# Designing a minibinder for the strand and helix of EACC1

The surface we are looking at has a β-strand, a short loop and a helix, and it offers backbone hydrogen bonds, hydrophobic side chains and charges. It belongs to EACC1, an effector-associated constant component from Streptomyces, and a 64-residue minibinder covers it. All structures and binding effects here are inferred by computation, not observed in experiments.

The target sequence: MDVKLFIEKESGEDSRDVIELADDLKAELGHSCEGEIDLLFEEAQPGTAPGKGPMAMAGALLVRLGESEGPVGLLRSLFSWLARTDRAVEISVNGVEMKLTRSTPEQQERIVQAVLERIAAGS

The starting binder: DIEMEVEKENGSYFFEFTLENGSKVDIFFGDDGEIVAIIWDKELDEDLVKELEDLAEEYIKENQ

Predicted complex (target, then binder):
Amino acid sequence: MDVKLFIEKESGEDSRDVIELADDLKAELGHSCEGEIDLLFEEAQPGTAPGKGPMAMAGALLVRLGESEGPVGLLRSLFSWLARTDRAVEISVNGVEMKLTRSTPEQQERIVQAVLERIAAGS
Amino acid sequence: DIEMEVEKENGSYFFEFTLENGSKVDIFFGDDGEIVAIIWDKELDEDLVKELEDLAEEYIKENQ
């Protein structure tokens, strides 16, 4: 199961600030995920504001979960990171898109159930 | 037509919109009125998702 994560850039930040956050998120997720975690890269395109040569997409990660590994551990680590950094992250997995911010434990439980139901329906 | 289901718990709101094609948009609001989570299918028009966010925000304002 491939999970794409995109950290939302805040006003006044440059791409380096967001890339550093992505490295921090990668480290956080690496504690709970058994799969590979890589920075996502995009090709430079003419007219693209952050564009020059191949470079990491600003704040973008790819998480490759094992076939039997569900997203719950990933989400729990992500919720912890969001609470610590007060950021927003967009997530793409199995045709489901999400935007998540800091949440309470009660909200996290509801969000996890909604995600699992959507992913199970899509399988 | 778009169907809307709403739940309120401890000042927090959960919305589930079901579109004519069966696709769903889930929107979670915290007790401060800020969006905590949005969940939608990749194929949906982002402008439509934004319109549903605005509808949910209006609902909360009218029911506070």
């Amino acid at each position: 199961m491939d999970v794409k994560l995109f950290i939302e850039k805040e006003s006044g930040e440059d791409s380096r600030d967001v890339i550093e956050l992505a490295d921090d998120l990668k480290a956080e997720l690496g504690h709970s995920c058994e799969g590979e975690i890589d920075l996502l890269f995009e090709e430079a395109q003419p007219g693209t504001a952050p564009g020059k040569g191949p470079m990491a997409m600003a704040g973008a990660l790819l998480v490759r979960l094992g076939e039997s590994e569900g997203p719950v551990g990933l989400l729990r680590s992500l919720f912890s990171w969001l609470a610590r950094t007060d950021r927003a992250v967009e997530i793409s997995v199995n045709g489901v898109e999400m935007k998540l911010t800091r949440s309470t434990p009660e909200q996290q439980e509801r969000i996890v159930q909604a995600v699992l139901e959507r992913i199970a329906a899509g399988s | 037509d778009i169907e809307m289901e709403v739940e309120k718990e401890n000042g927090s709101y959960f919305f589930e919109f079901t579109l004519e094609n069966g696709s769903k948009v889930d929107i979670f609001f915290g007790d401060d009125g800020e969006i905590v989570a949005i969940i939608w299918d990749k194929e949906l028009d982002e402008d439509l998702v934004k319109e549903l966010e605005d509808l949910a925000e209006e609902y909360i304002k009218e029911n506070q």

The binder's fourth strand pairs with the target backbone at E97, K99 and T101, while its sheet faces the target helix at Q107, R110, I111 and R118. We compare each variant with the working design, meaning the best one so far.

## The paired strand and the helix arginines

We begin with I39N+K42N, which ranks far lower than the start. Binder I39 lies against target M98 and R118, and binder K42 touches target E97 and forms a backbone hydrogen bond with G95. With the asparagines, the binder cannot be placed reliably. Losing hydrophobic contact at 39 is a plausible cause, but we cannot separate the swaps.

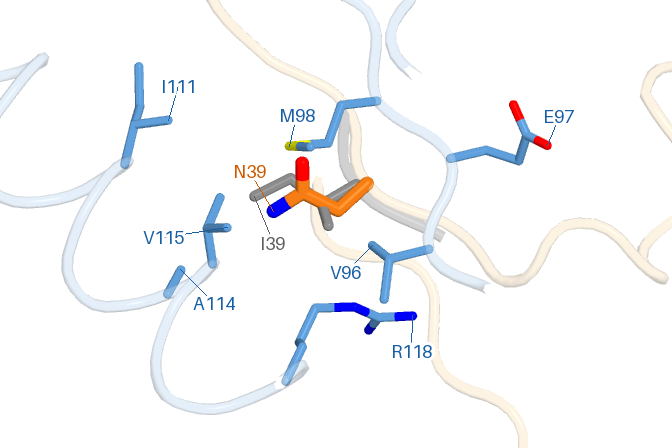
I39N near target M98, I111, V115 and R118, with the old side chain gray, the new one orange and the target residues blue. In every panel, a dashed line is a polar contact in that particular model; the description keeps to bonds found in a majority of the models.

E7Q scores level with the start. On the binder's first strand, a salt bridge to target R110 becomes a hydrogen bond, so a neutral partner seems adequate. The working design keeps E7.

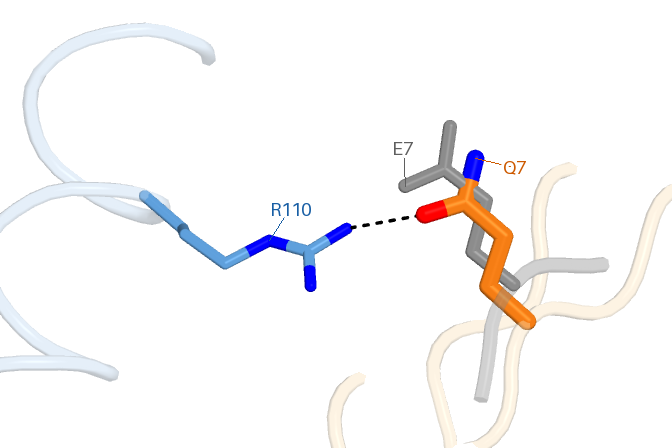
E7Q beside target R110.

With V25E, the ranking again hardly moves. This third-strand position only grazes target R118 as either residue, and binder S12 loses its hydrogen bond to target Q107. V25 stays.

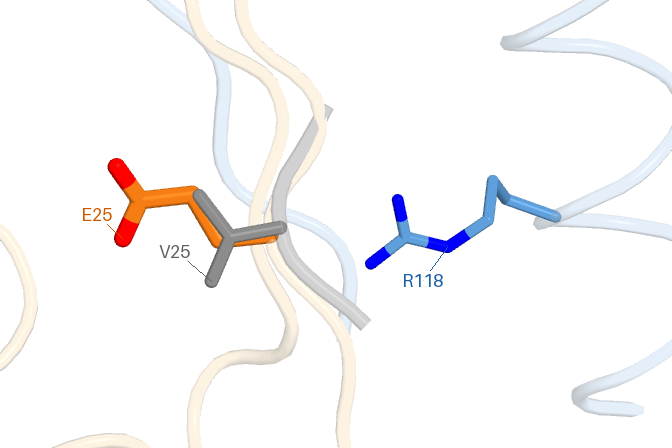
V25E beside target R118.

I38T ranks higher and gives us a new working design. Both residues bond to target K99 backbone to backbone. Elsewhere, binder E9 loses its salt bridge to target R110, and binder S12 and I35 lose hydrogen bonds to target Q107 and T101, respectively. Threonine keeps the β-branched shape that suits a strand, but these contacts do not explain the gain.

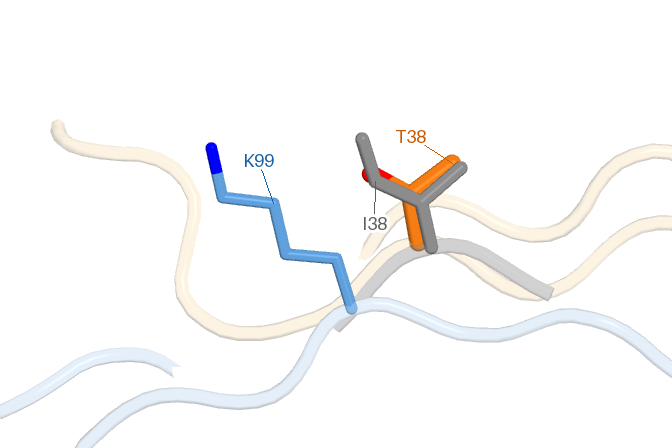
I38T beside target K99.

## The binder's helix and the face of its sheet

L48T+L55R scores about the same as the working design and is set aside. Both positions are on the binder's helix, with no lasting target contact before or after, which may be why polar replacements matter little.

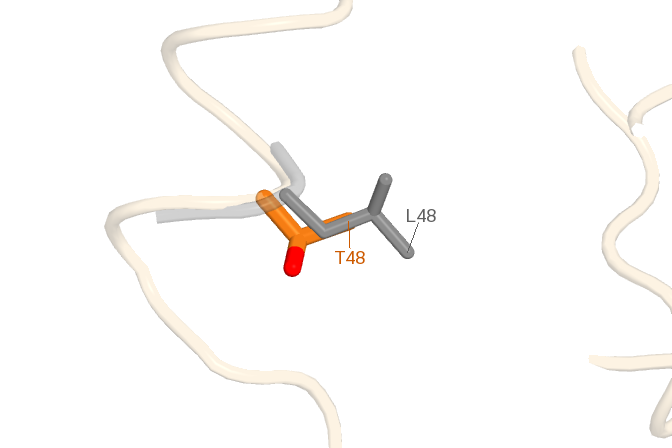
L48T, with no target residue near enough to draw.

Now take S12N+D26Y, which scores above the working design, so both swaps carry forward. Binder position 12, on the second strand, only brushes target Q107 either way. On the third strand, D26 had a salt bridge to target R118, whereas Y26 rests against target A114 and R118 and hydrogen-bonds to E117.

The neighbors adjust too. Target R118 trades a backbone hydrogen bond from binder K24 for one from G22, and now leans on K24, while binder I39 shifts its packing from target R118 to I111. An aromatic ring covering the helix, with a hydroxyl for polar contact, is the likelier explanation, although neither swap is tested alone.

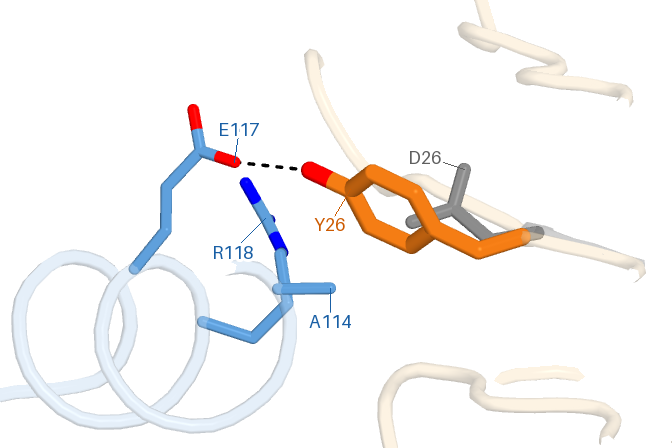
D26Y with target A114, E117 and R118.

E7L leaves the ranking essentially unchanged and is not kept. Leucine gives up the salt bridge and scarcely reaches target R110, again suggesting that this charge pair is dispensable.

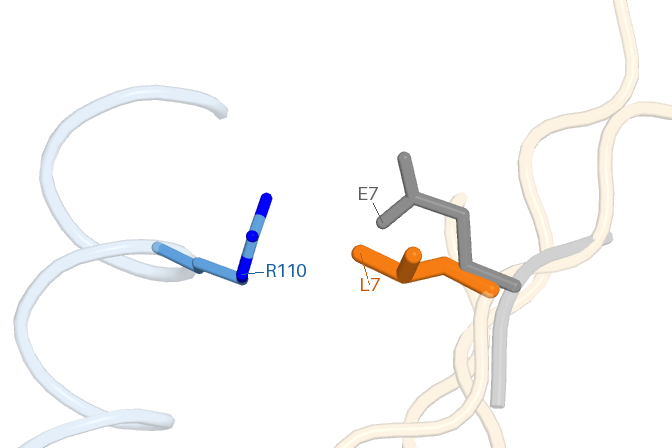
E7L beside target R110.

## Across from target K99

The reversal T38I ranks alongside the working design, so T38 stays. The backbone bond to target K99 persists. Binder N10 and N12 gain hydrogen bonds to the target helix, binder F29 loses its backbone bond to target Q107, and binder E16 approaches the like-charged target E117. Threonine's earlier advantage does not show in this background.

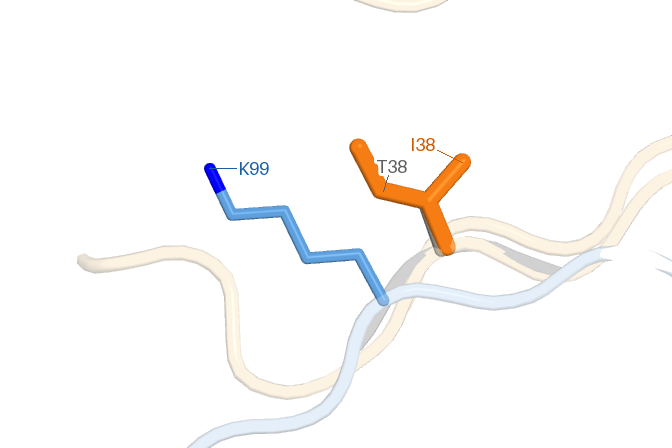
T38I beside target K99.

At the same position, T38P scores far below the working design. The model retains a backbone bond to target K99 and adds packing there, but binder I39 loses contact with target V115, and binder G22 and F29 lose their bonds to the helix. Proline lacks an amide hydrogen and restricts the backbone, so it probably distorts the pairing strand.

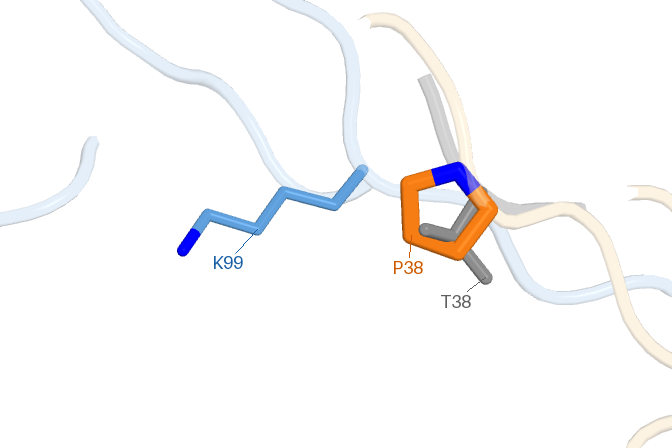
T38P beside target K99.

## Around target R110 and the loops

F28L makes no real difference to the rank and is not adopted. On the binder's third strand, phenylalanine covers target R110 and I111, while leucine covers Q107 and I111. The shared hydrophobic contact with I111 may be sufficient.

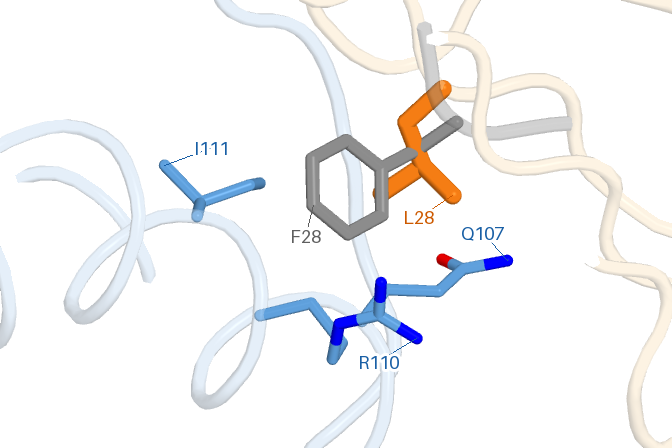
F28L with target Q107, R110 and I111.

For F14W, the result is a near tie with the working design. Either ring on the binder's second strand lies against target R110, so the larger one finds no new partner. We keep F14.

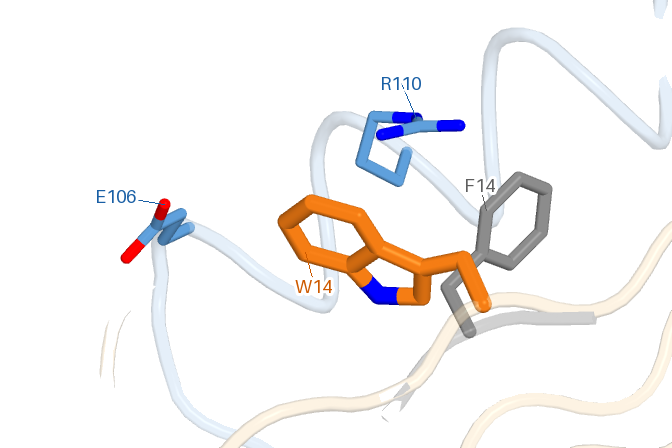
F14W with target E106 and R110.

I35N scores on a par with the working design and is left behind. This binder loop residue goes from skimming target T101 to making a backbone hydrogen bond with it. Lost bonds from binder G22 and F29 may offset that addition.

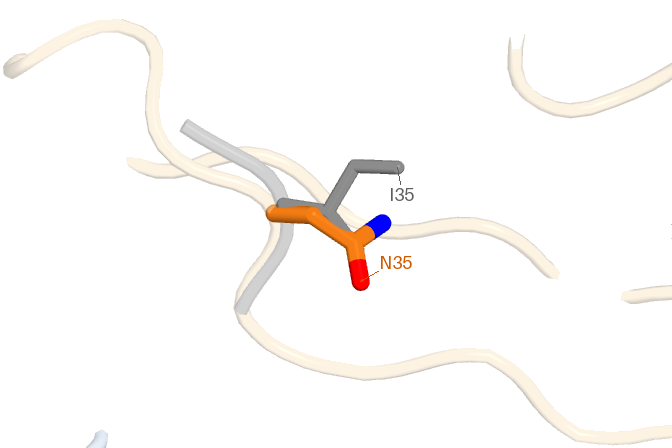
I35N, shown without any target residue.

Together, G30Y+K42R rank about even with the working design. In the binder's loops, G30 had little contact with target Q107, while Y30 hydrogen-bonds to the backbone of target R102. Binder R42 keeps the lysine's contacts and adds a hydrogen bond to target S92 and a salt bridge to E97. Such polar bonds compete with water, which may limit their value. Neither swap carries forward.

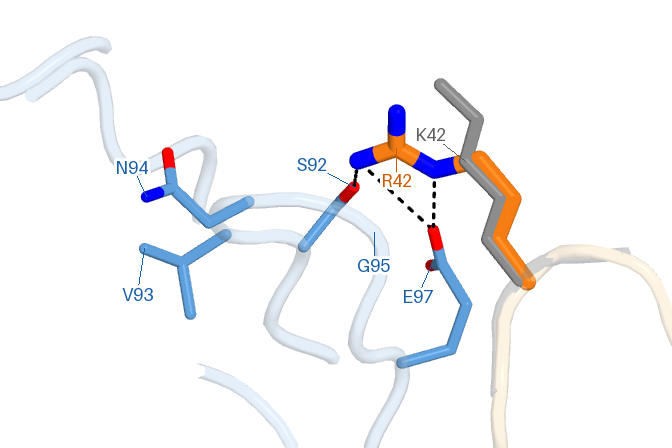
K42R with target S92, G95 and E97.

## Where the fourth strand meets the target

G30T+A37W ranks far lower than the working design. Binder position 30 still only grazes target Q107. Binder A37 sits against target I111, and tryptophan reaches L100 and R110 as well, but binder Y26 loses its packing on target A114, as does binder K24 on target R118. The bulky ring may wedge the sheet away from the helix, though this pair alone cannot assign the blame.

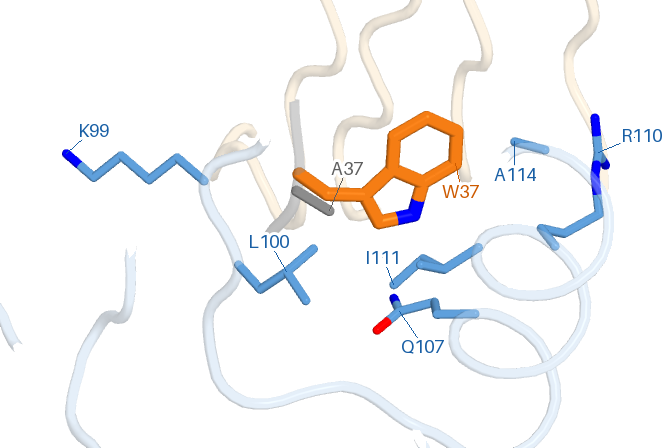
A37W with target L100, R110, I111 and A114.

On its own, A37Y also scores far below the working design. Tyrosine adds target L100 to alanine's contact with I111, and the same packing by binder Y26 and K24 disappears. This single swap supports the inference that position 37 has little room to spare.

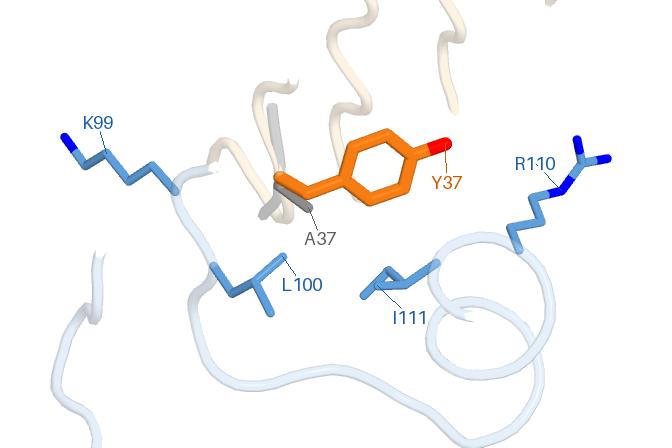
A37Y with target K99, L100, R110 and I111.

E7H+T38V ranks much like the working design and does not replace it. Histidine loses the salt bridge to target R110 and finds no consistent partner, while valine, another β-branched residue, preserves the backbone bond to target K99. Both fit the tolerance we have already seen.

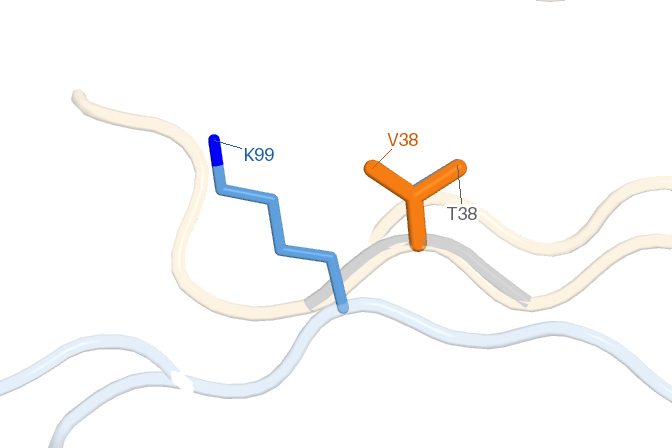
T38V beside target K99.

## The whole interface

The best design carries S12N+D26Y+I38T. It ranks far higher than the start, and its interface is predicted with confidence.

Its sequence: DIEMEVEKENGNYFFEFTLENGSKVYIFFGDDGEIVATIWDKELDEDLVKELEDLAEEYIKENQ

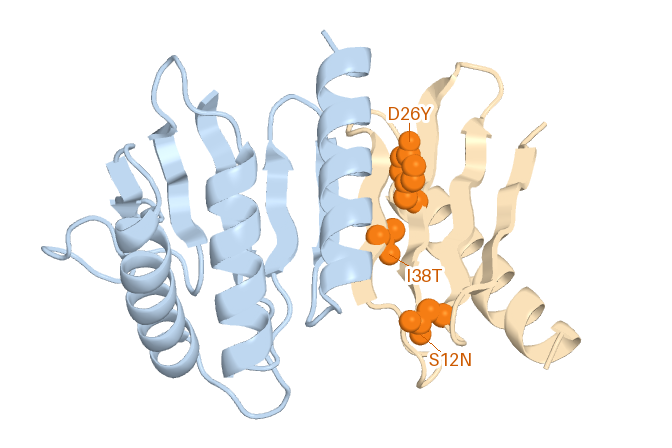
The final complex, with the target pale blue, the binder pale orange and the side chains that differ from the start as orange spheres.

So what does EACC1 want from a binder? The predictions favor a regular strand, with binder V36, T38, W40 and the adjoining K42 bonding to the target backbone from T101 to G95. Threonine, isoleucine and valine all appear acceptable at binder position 38. On either side, the favored residues are a small alanine at 37 and, probably, a hydrophobic residue at 39 against target M98, I111 and V115.

Over the target helix, the predictions favor tyrosine at binder position 26, tested only together with N12, reaching target A114, E117 and R118. Phenylalanine or leucine serves at binder position 28, and phenylalanine or tryptophan at 14. Binder D41 keeps a salt bridge to target R118, though its importance is untested. The charge at binder position 7 appears optional, and extra polar bonds from the loops bring no clear gain in predicted binding. The changes to avoid are proline at 38, a large aromatic at 37, and the pair of asparagines at 39 and 42.